# Nanobody replacements against an LpdD-like protein

The target is a bacterial LpdD-like chaperone-like domain-containing protein.

Target sequence: MTTGHNITGESHNEVRLHTITEKGDDFEIVAIVYELSADCLVILYGGTRPHIGAVGMGQVRPSLRDAEKGSASSSVFTYVGHKEDMVAKTLAEELTRKLGRNTVVVAGIHWDALSEKAVQTITALCKALTGKIVEQLSP

Starting nanobody, numbered sequentially along the chain: QVQLVESGGGLVQPGGSLRLSCAASRSLSDFYYMGWYRQAPGKERESVASHYPGYPPLYADSVKGRFTISRDNAKNTVYLQMNSLKPEDTAVYYCTTRRFGRVSYSWGQGTQVTVSS

Modelled complex:
């Protein structure tokens, strides 16, 4: 499910907000996407309690060899005791590369005692969210 | 889909100049990346110039100071100005782009540049 609307209402300095949801195998992950003119902020949450576990930061990195290697770099900060770093970093880098916009992903995804299959399902949902975000922001 | 058509190649003497054009079927504002590659006979294709909106252009060391990438948004055209041409610049030159939101690249058919006495 996706929605989009204009937060500011002003045509020149608009901030646009979209809400995108993916579901599978009793898991639900929500992306709240802010278009900040030339930049993008994604708040990604799911599980028993909303929180902030990690922040991934993607940066457009101009490259002479874009057609061979792409043109994004990324970094991640993870709060103590949290493991969303791979999701936050991976999504920020992929969105940056595909959107051509600096993208920050704030991730708070937590379920207790996940099986290996459940982790795979959640990973697939995060990848599916990336695709929907790109479609929503790149008409 | 994006169509790219290169033109402006030809035969030129060493020290001469050429301007290559790459006409696009879409607005240049749709492109995250625009670049020029070249391929000489028997060689791998190599990048010579890249441009990302909002960033300074990048150039291969072998052409830096001699080649300039530029654009004309009104004509949906990207240019490669090539000055002080050398025989080693002889190659087929290709324009390439990638649209915002896509991972695939569009390529032109190429234009031949020959630098010879």
């Amino acid at each position: 499910m996706t929605t989009g609307h204009n937060i500011t209402g002003e045509s020149h300095n608009e901030v646009r907000l979209h809400t995108i949801t993916e579901k599978g195998d009793d898991f639900e992950i929500v992306a709240i996407v802010y278009e900040l003119s030339a930049d993008c902020l994604v708040i990604l949450y799911g599980g028993t309690r909303p929180h902030i576990g990690a922040v991934g930061m993607g940066q457009v990195r101009p490259s002479l060899r874009d057609a061979e290697k792409g043109s994004a770099s990324s970094s991640v900060f993870t709060y103590v005791g949290h493991k969303e770093d791979m999701v936050a970093k991976t999504l920020a880098e992929e969105l940056t590369r595909k959107l051509g916009r600096n993208t920050v992903v704030v991730a708070g995804i937590h379920w207790d005692a996940l099986s290996e299959k459940a982790v795979q399902t959640i990973t697939a949902l995060c990848k599916a969210l990336t695709g929907k975000i790109v479609e929503q922001l790149s008409p | 889909q994006v169509q790219l058509v290169e033109s402006g190649g030809g035969l030129v003497q060493p020290g001469g100049s050429l301007r290559l054009s790459c006409a696009a079927s879409r607005s240049l504002s749709d492109f995250y990346y625009m670049g020029w590659y070249r391929q000489a006979p028997g060689k791998e294709r190599e990048s010579v110039a890249s441009h990302y909106p909002g960033y300074p252009p990048l150039y291969a060391d072998s052409v830096k100071g001699r080649f300039t990438i530029s654009r004309d948004n009104a004509k949906n055209t990207v240019y490669l100005q090539m000055n002080s041409l050398k025989p080693e610049d002889t190659a087929v030159y290709y324009c390439t782009t990638r649209r915002f939101g896509r991972v695939s690249y569009s390529w032109g058919q190429g234009t031949q540049v020959t630098v010879s006495s």

Every structure and binding outcome here comes from a computed prediction, with nothing measured.

## Y33→M and G101→N

With Y33→M and G101→N, the binder is predicted to bind more avidly, and this variant becomes the running best. The start has no reliable docked position. Now N101 in CDR3 pairs backbone to backbone with target L99, rests against L99 and L137, and hydrogen-bonds with target R101, L137 and S138. M33 in CDR1 only grazes target D66, so the asparagine looks more important, though neither replacement is tested alone.

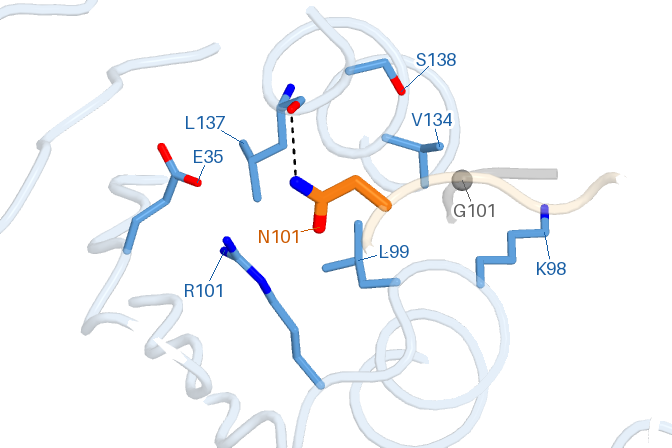
G101→N beside target L99, R101, L137 and S138, with the old side chain gray, the new one orange and target residues blue. Throughout, dashed lines are the polar contacts of just the one model drawn; a bond that most other predictions lack is treated as absent in the text.

## S50→K and Y52→H

S50→K with Y52→H sharply impairs predicted binding, leaving no credible complex, and the pair is dropped. In the running best, both CDR2 residues meet a target loop: S50 hydrogen-bonds to the L64 backbone, while Y52 covers V60, P62, S63 and D66. A long lysine may crowd the loop, and histidine offers less ring surface.

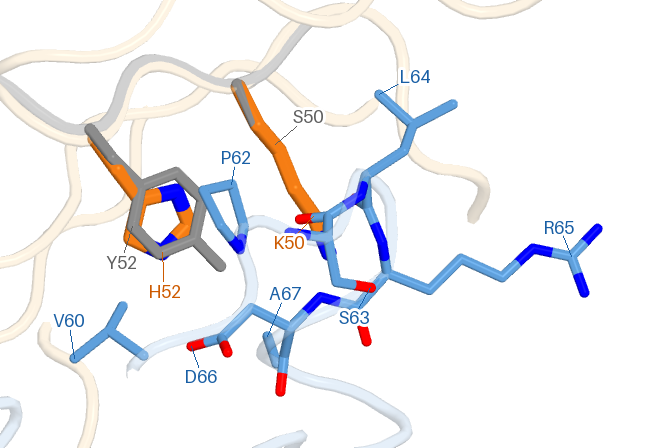
S50→K and Y52→H laid onto the earlier pose, by target V60, P62, S63, L64 and D66.

## Y55→F and N101→V

Given Y55→F and N101→V, the model expects diminished binding and cannot place the binder reliably, so the running best stands. Phenylalanine keeps the CDR2 ring that lay on target P62 but lacks its hydroxyl. Valine cannot make asparagine's side-chain hydrogen bonds, which is the more tempting explanation, although either could be responsible.

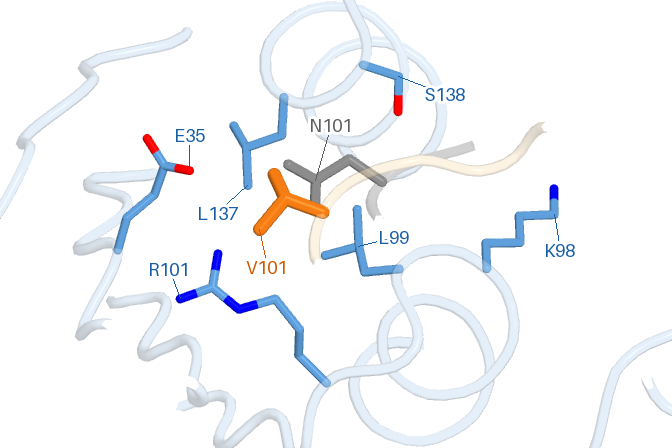
N101→V near target E35, L99, R101, L137 and S138.

## Y52→R, L58→F and V103→P

With Y52→R, L58→F and V103→P, modelled binding is far weaker, docking becomes uncertain, and none is kept. Y52 and L58 both lay along target P62 and S63, while V103 touched target K98. Added charge, a bulkier ring and proline's backbone constraint are all plausible problems.

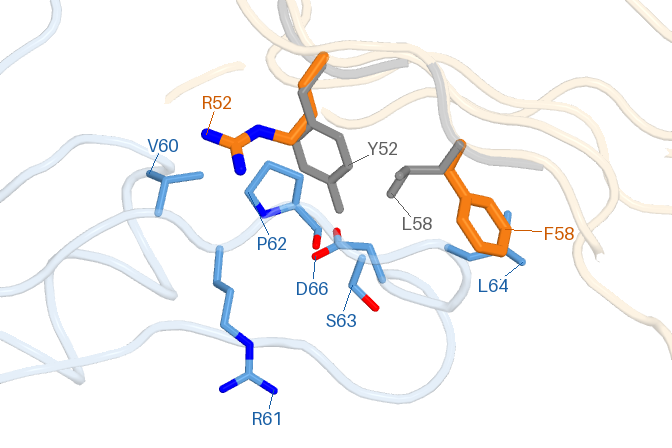
Y52→R and L58→F laid onto the earlier pose, around target V60, P62, S63 and L64.

## L58→R

L58→R is predicted to impair binding severely and is discarded. Leucine sat against target P62, S63 and L64, whereas the arginine variant finds no dependable pose. This single replacement suggests that the largely nonpolar patch is a poor home for a long, charged side chain.

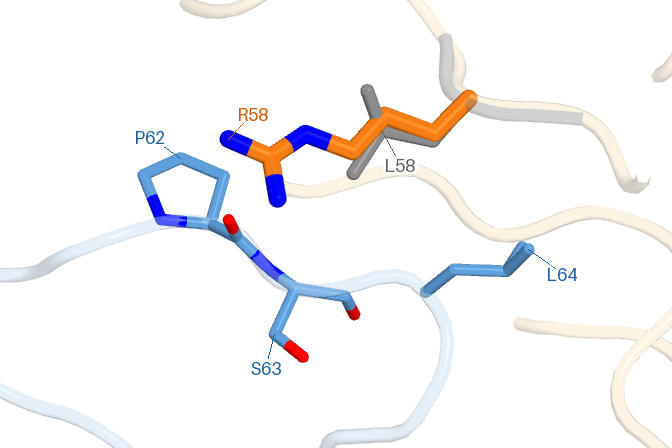
L58→R laid onto the earlier pose, next to target P62, S63 and L64.

## L58→H and Y59→E

Given L58→H and Y59→E, expected binding is greatly diminished, with no convincing complex, so the running best stays. Binder Y59 only brushed target L64. A polar ring replacing leucine on the P62–L64 patch seems the likelier cause, but the new negative charge could contribute.

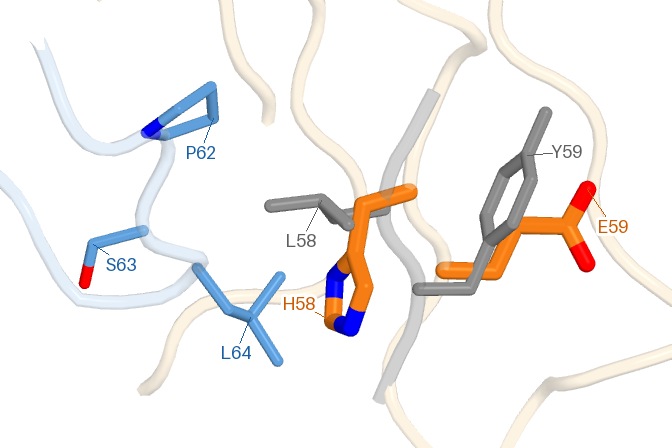
L58→H and Y59→E laid onto the earlier pose, next to target P62, S63 and L64.

## Y32→I

With Y32→I, the binder is predicted to hold the target more tightly, giving a new running best. The CDR1 tyrosine touched target V60 and G100, and isoleucine keeps only G100. Binder Y52 loses its hydrogen bond to the S63 backbone, but binder F100 gains contact with target A38 and R101. The smaller side chain may let CDR3 settle more closely.

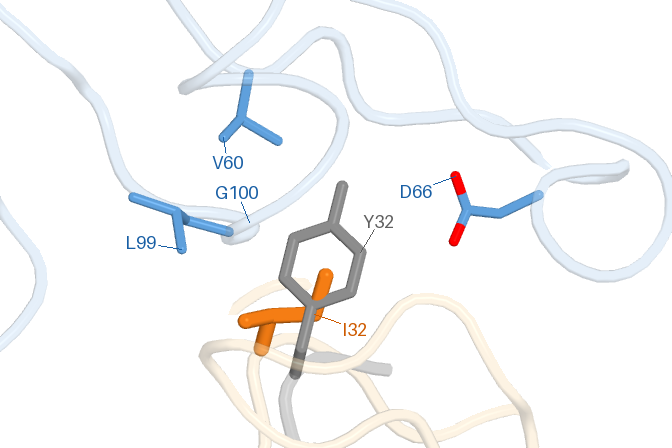
Y32→I near target V60, D66, L99 and G100.

## L58→A

L58→A weakens predicted binding and is not carried forward. Alanine still touches target L64 but no longer reaches P62 or S63. Binder S50 also loses its packing on L64, and Y105 a hydrogen bond to target D66. Nonpolar character alone seems insufficient here without leucine's reach.

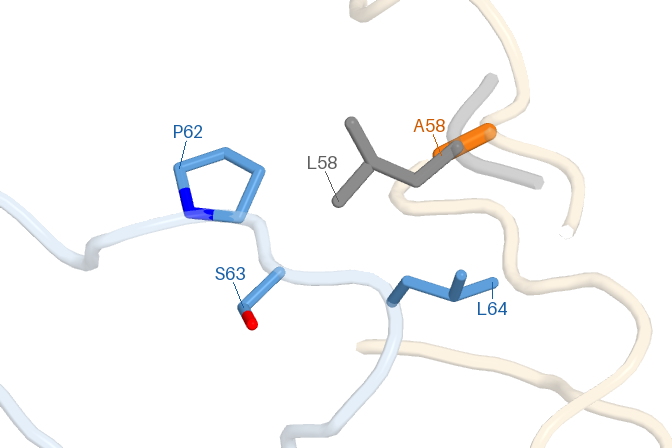
L58→A beside target P62, S63 and L64.

## F100→Y

Given F100→Y, the model expects essentially unaltered binding, and the running best keeps phenylalanine. Either CDR3 ring lies on target A38 and G100, although tyrosine gives up the contact with R101. The extra hydroxyl appears tolerated without earning anything.

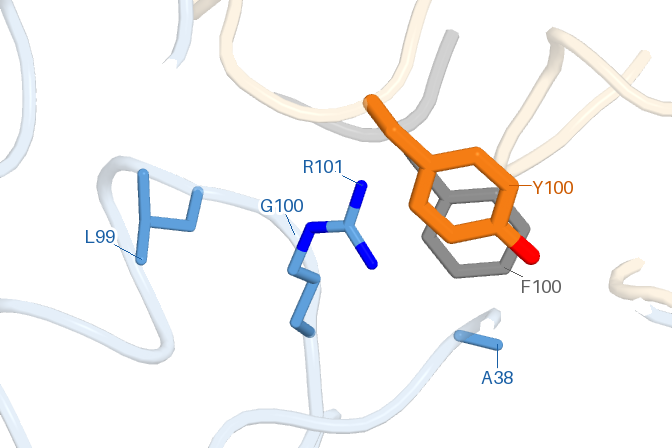
F100→Y near target A38, G100 and R101.

## Y55→H and F100→R

With Y55→H and F100→R, computed binding is much weaker and no trustworthy pose remains, so both are dropped. Y55 covered target P62, and F100 covered target A38, G100 and R101. Both rings give way to more polar groups, and the arginine may also be repelled by target R101.

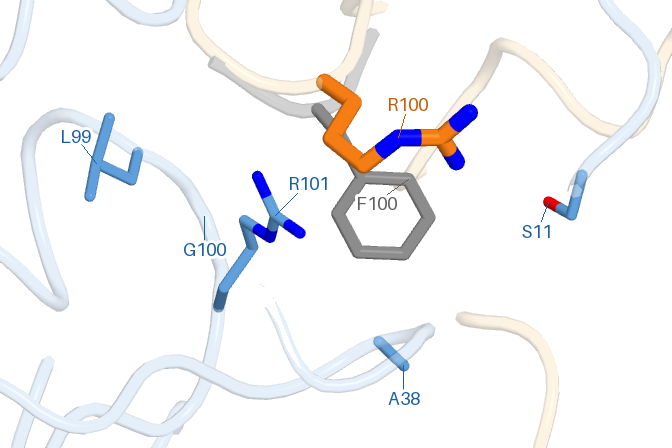
F100→R near target S11, A38, G100 and R101.

## R98→G and Y105→F

R98→G with Y105→F impairs predicted binding, and the running best is unchanged. Binder R98 hydrogen-bonded to the backbone of target R97 and K98, while glycine makes no lasting contact. Y105 hydrogen-bonded to target D66. The binder now docks differently, with F105 against target V60, R61, P62 and G70 and pairing with the E68 backbone. Losing the polar anchors may allow this shift.

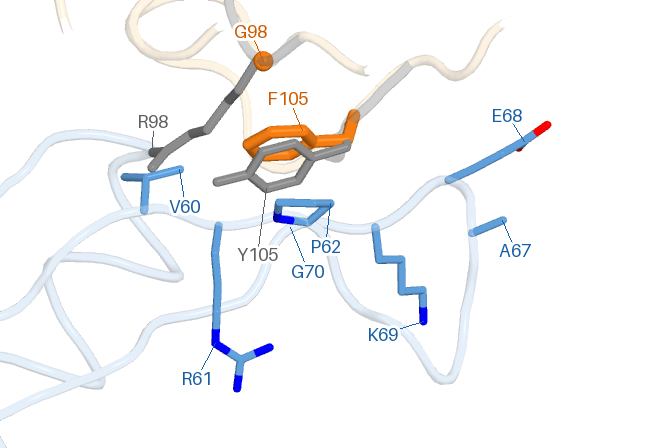
R98→G and Y105→F, with the old binder laid onto the new pose, near target V60, P62, E68 and G70.

## V103→L and Y105→L

Given V103→L and Y105→L, the model expects improved binding, and both enter the running best. Valine touched only target K98, while L103 also reaches the helical E68 and K69. L105 trades tyrosine's contacts with D66 and A67 for E68. Leucines can lie along the carbon stems of these charged side chains, which may explain the gain.

Elsewhere, binder Y52 and Y55 gain hydrogen bonds to the backbone of target S63 and V60, respectively. Y52 lets go of target D66, and binder Y37 of A67.

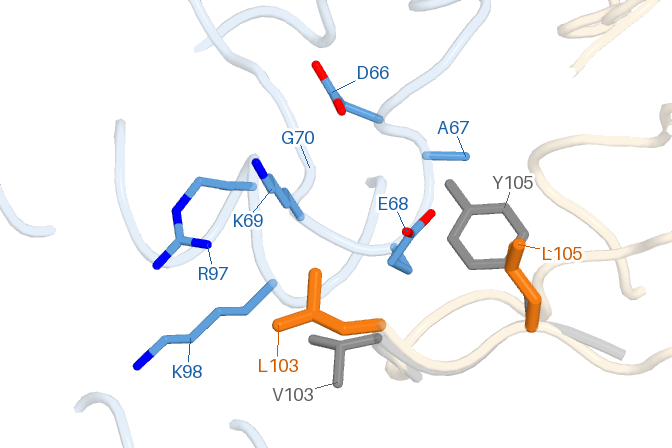
V103→L and Y105→L among target D66, A67, E68, K69 and K98.

## S50→K, N101→M and L103→V

With S50→K, N101→M and L103→V, the binder is predicted to bind far less avidly and has no secure placement, so the running best stays. Lysine again displaces the small serine beside target S63 and L64, methionine lacks asparagine's amide, and valine shortens the reach toward target E68 and K69. Their separate costs are unknown.

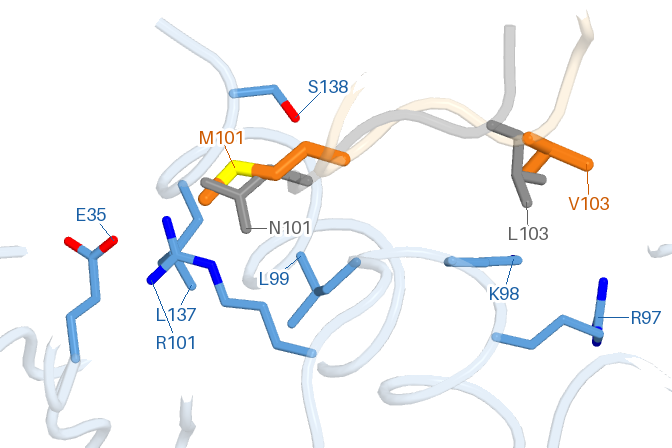
N101→M and L103→V near target E35, K98, L99, R101 and L137.

## Y55→H, R98→D and L103→F

Together, Y55→H, R98→D and L103→F greatly impair modelled binding, leave the pose unresolved and are rejected. Binder R98 hydrogen-bonded to the backbone of target A67, R97 and K98, and a short, negative aspartate cannot donate those bonds. Histidine may also miss Y55's bond to target V60, and phenylalanine may fit poorly against target E68 and K98.

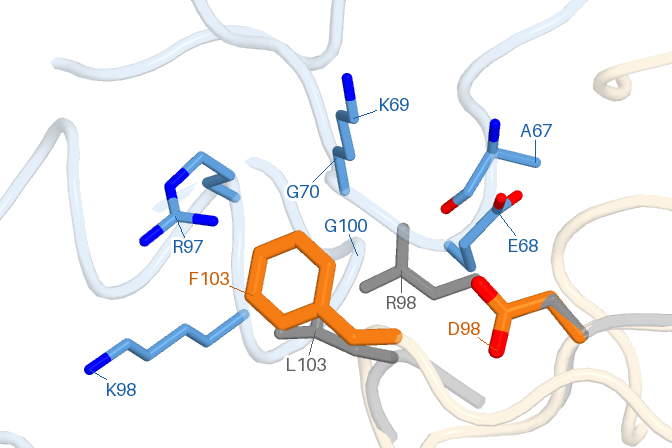
R98→D and L103→F laid onto the earlier pose, by target A67, E68, R97 and K98.

## R99→H and F100→E

Given R99→H and F100→E, expected binding is diminished, and neither is retained. Binder R99 had no consistent partner, and histidine merely skims target P139. E100 only grazes target L99 and R101, where phenylalanine had packed firmly. Losing the ring is the likelier cost, and an opposite charge near R101 does not appear to compensate.

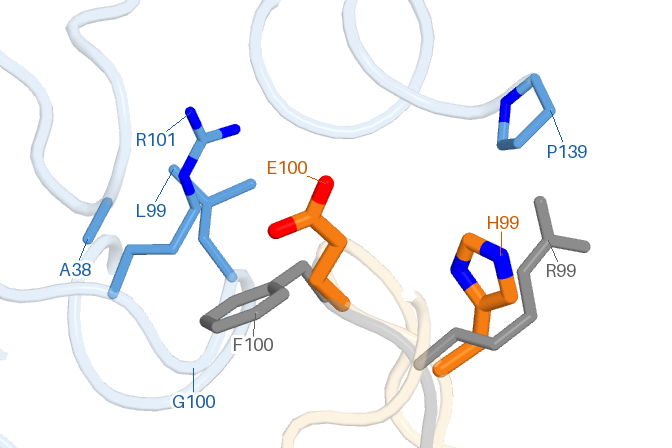
R99→H and F100→E near target A38, L99, G100, R101 and P139.

## R98→Y

With R98→Y, predicted binding falls steeply, no reliable complex forms, and the running best keeps arginine. This isolates the position. Arginine's flexible chain and spread of hydrogen-bond donors can reach the backbone of target A67, R97 and K98 together, which a rigid ring with a hydroxyl presumably cannot.

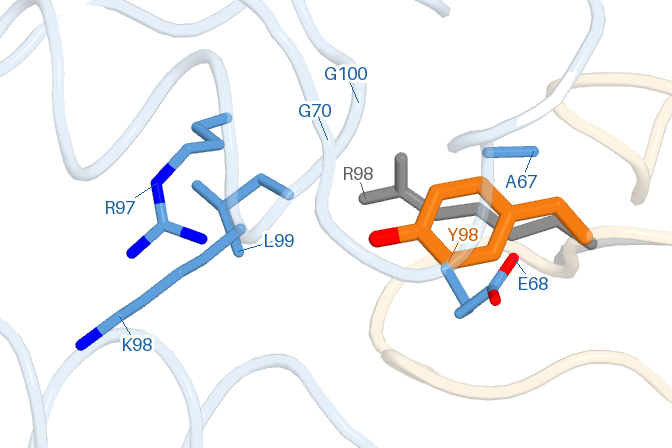
R98→Y laid onto the earlier pose, near target A67, R97 and K98.

## M33→Y, P53→S and S104→D

M33→Y, P53→S and S104→D together improve predicted binding and join the running best. The restored Y33 touches target A67 just as methionine did, and binder positions 53 and 104 have no persistent target contact before or after. L105 gains A67, while Y52 loses its bond to the target S63 backbone. These small shifts do not clearly explain the gain.

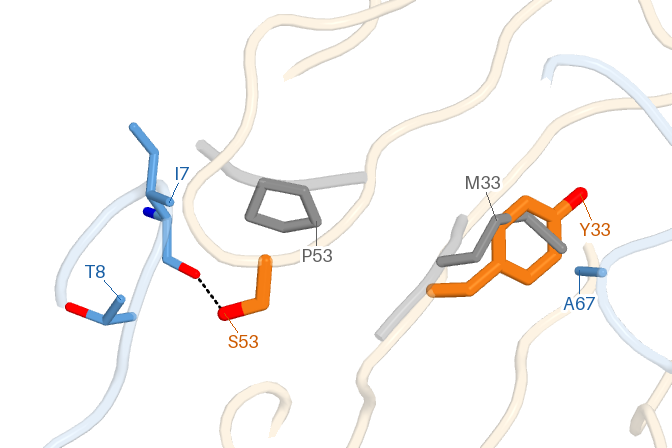
M33→Y and P53→S, with target I7, T8 and A67.

## I32→Y and L103→W

Given I32→Y and L103→W, the model expects greatly diminished binding, so neither is kept. Y32 regains target V60, but binder Y52 loses V60 and F100 loses target A38. W103 keeps target K98 and loses E68. New contacts, including Y52 to the S63 backbone and binder R99 to target P139, evidently do not compensate. Both rings may be too bulky, consistent with the earlier predicted benefit of Y32→I.

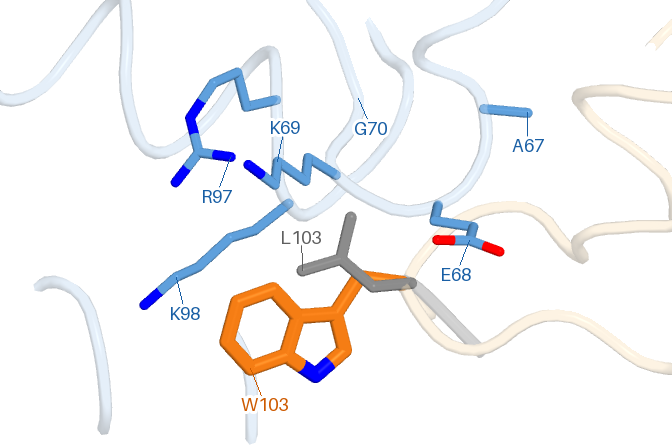
L103→W near target A67, E68, K69 and K98.

## What the predictions favor

The overall best design carries Y32→I, P53→S, G101→N, V103→L, S104→D and Y105→L. It has a confidently modelled interface and is predicted to bind far better than the start.

Final sequence: QVQLVESGGGLVQPGGSLRLSCAASRSLSDFIYMGWYRQAPGKERESVASHYSGYPPLYADSVKGRFTISRDNAKNTVYLQMNSLKPEDTAVYYCTTRRFNRLDLSWGQGTQVTVSS

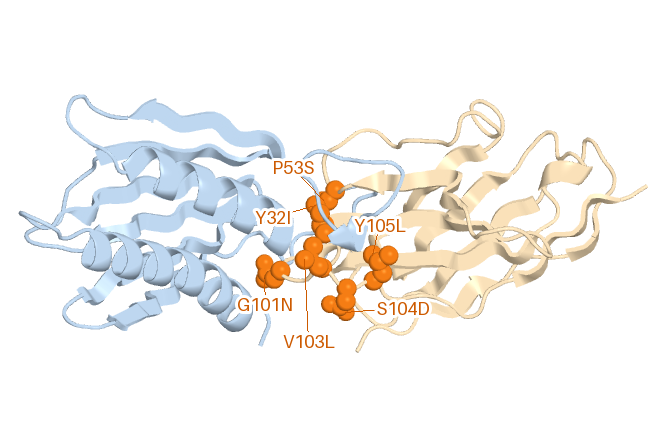
The final complex, with the target pale blue, the binder pale orange and side chains that differ from the start as orange spheres.

Along target V60–L64, the predictions favor small polar residues beside snug nonpolar packing. Framework S47 and CDR2 S50 hydrogen-bond to the loop's backbone, Y52 and Y55 lay their rings on P62, and L58 spans P62–L64. Leucine at binder position 58 fares better than either alanine or arginine.

Around target R97–R101, they favor arginine at binder position 98 for backbone hydrogen bonds and phenylalanine or tyrosine at 100 to cover target A38 and G100. Asparagine at 101 hydrogen-bonds with target E35, L99, R101 and L137. Medium aliphatic side chains complete the interface, with I32 on target G100 and L103 and L105 along A67, E68 and K98.

The clearest things to avoid are tyrosine at binder positions 32 and 98, and arginine or alanine at 58. Lysine at 50, histidine at 55, charge at 100, nonpolar residues at 101 and large rings at 103 also look unfavorable, though each is seen only alongside other replacements.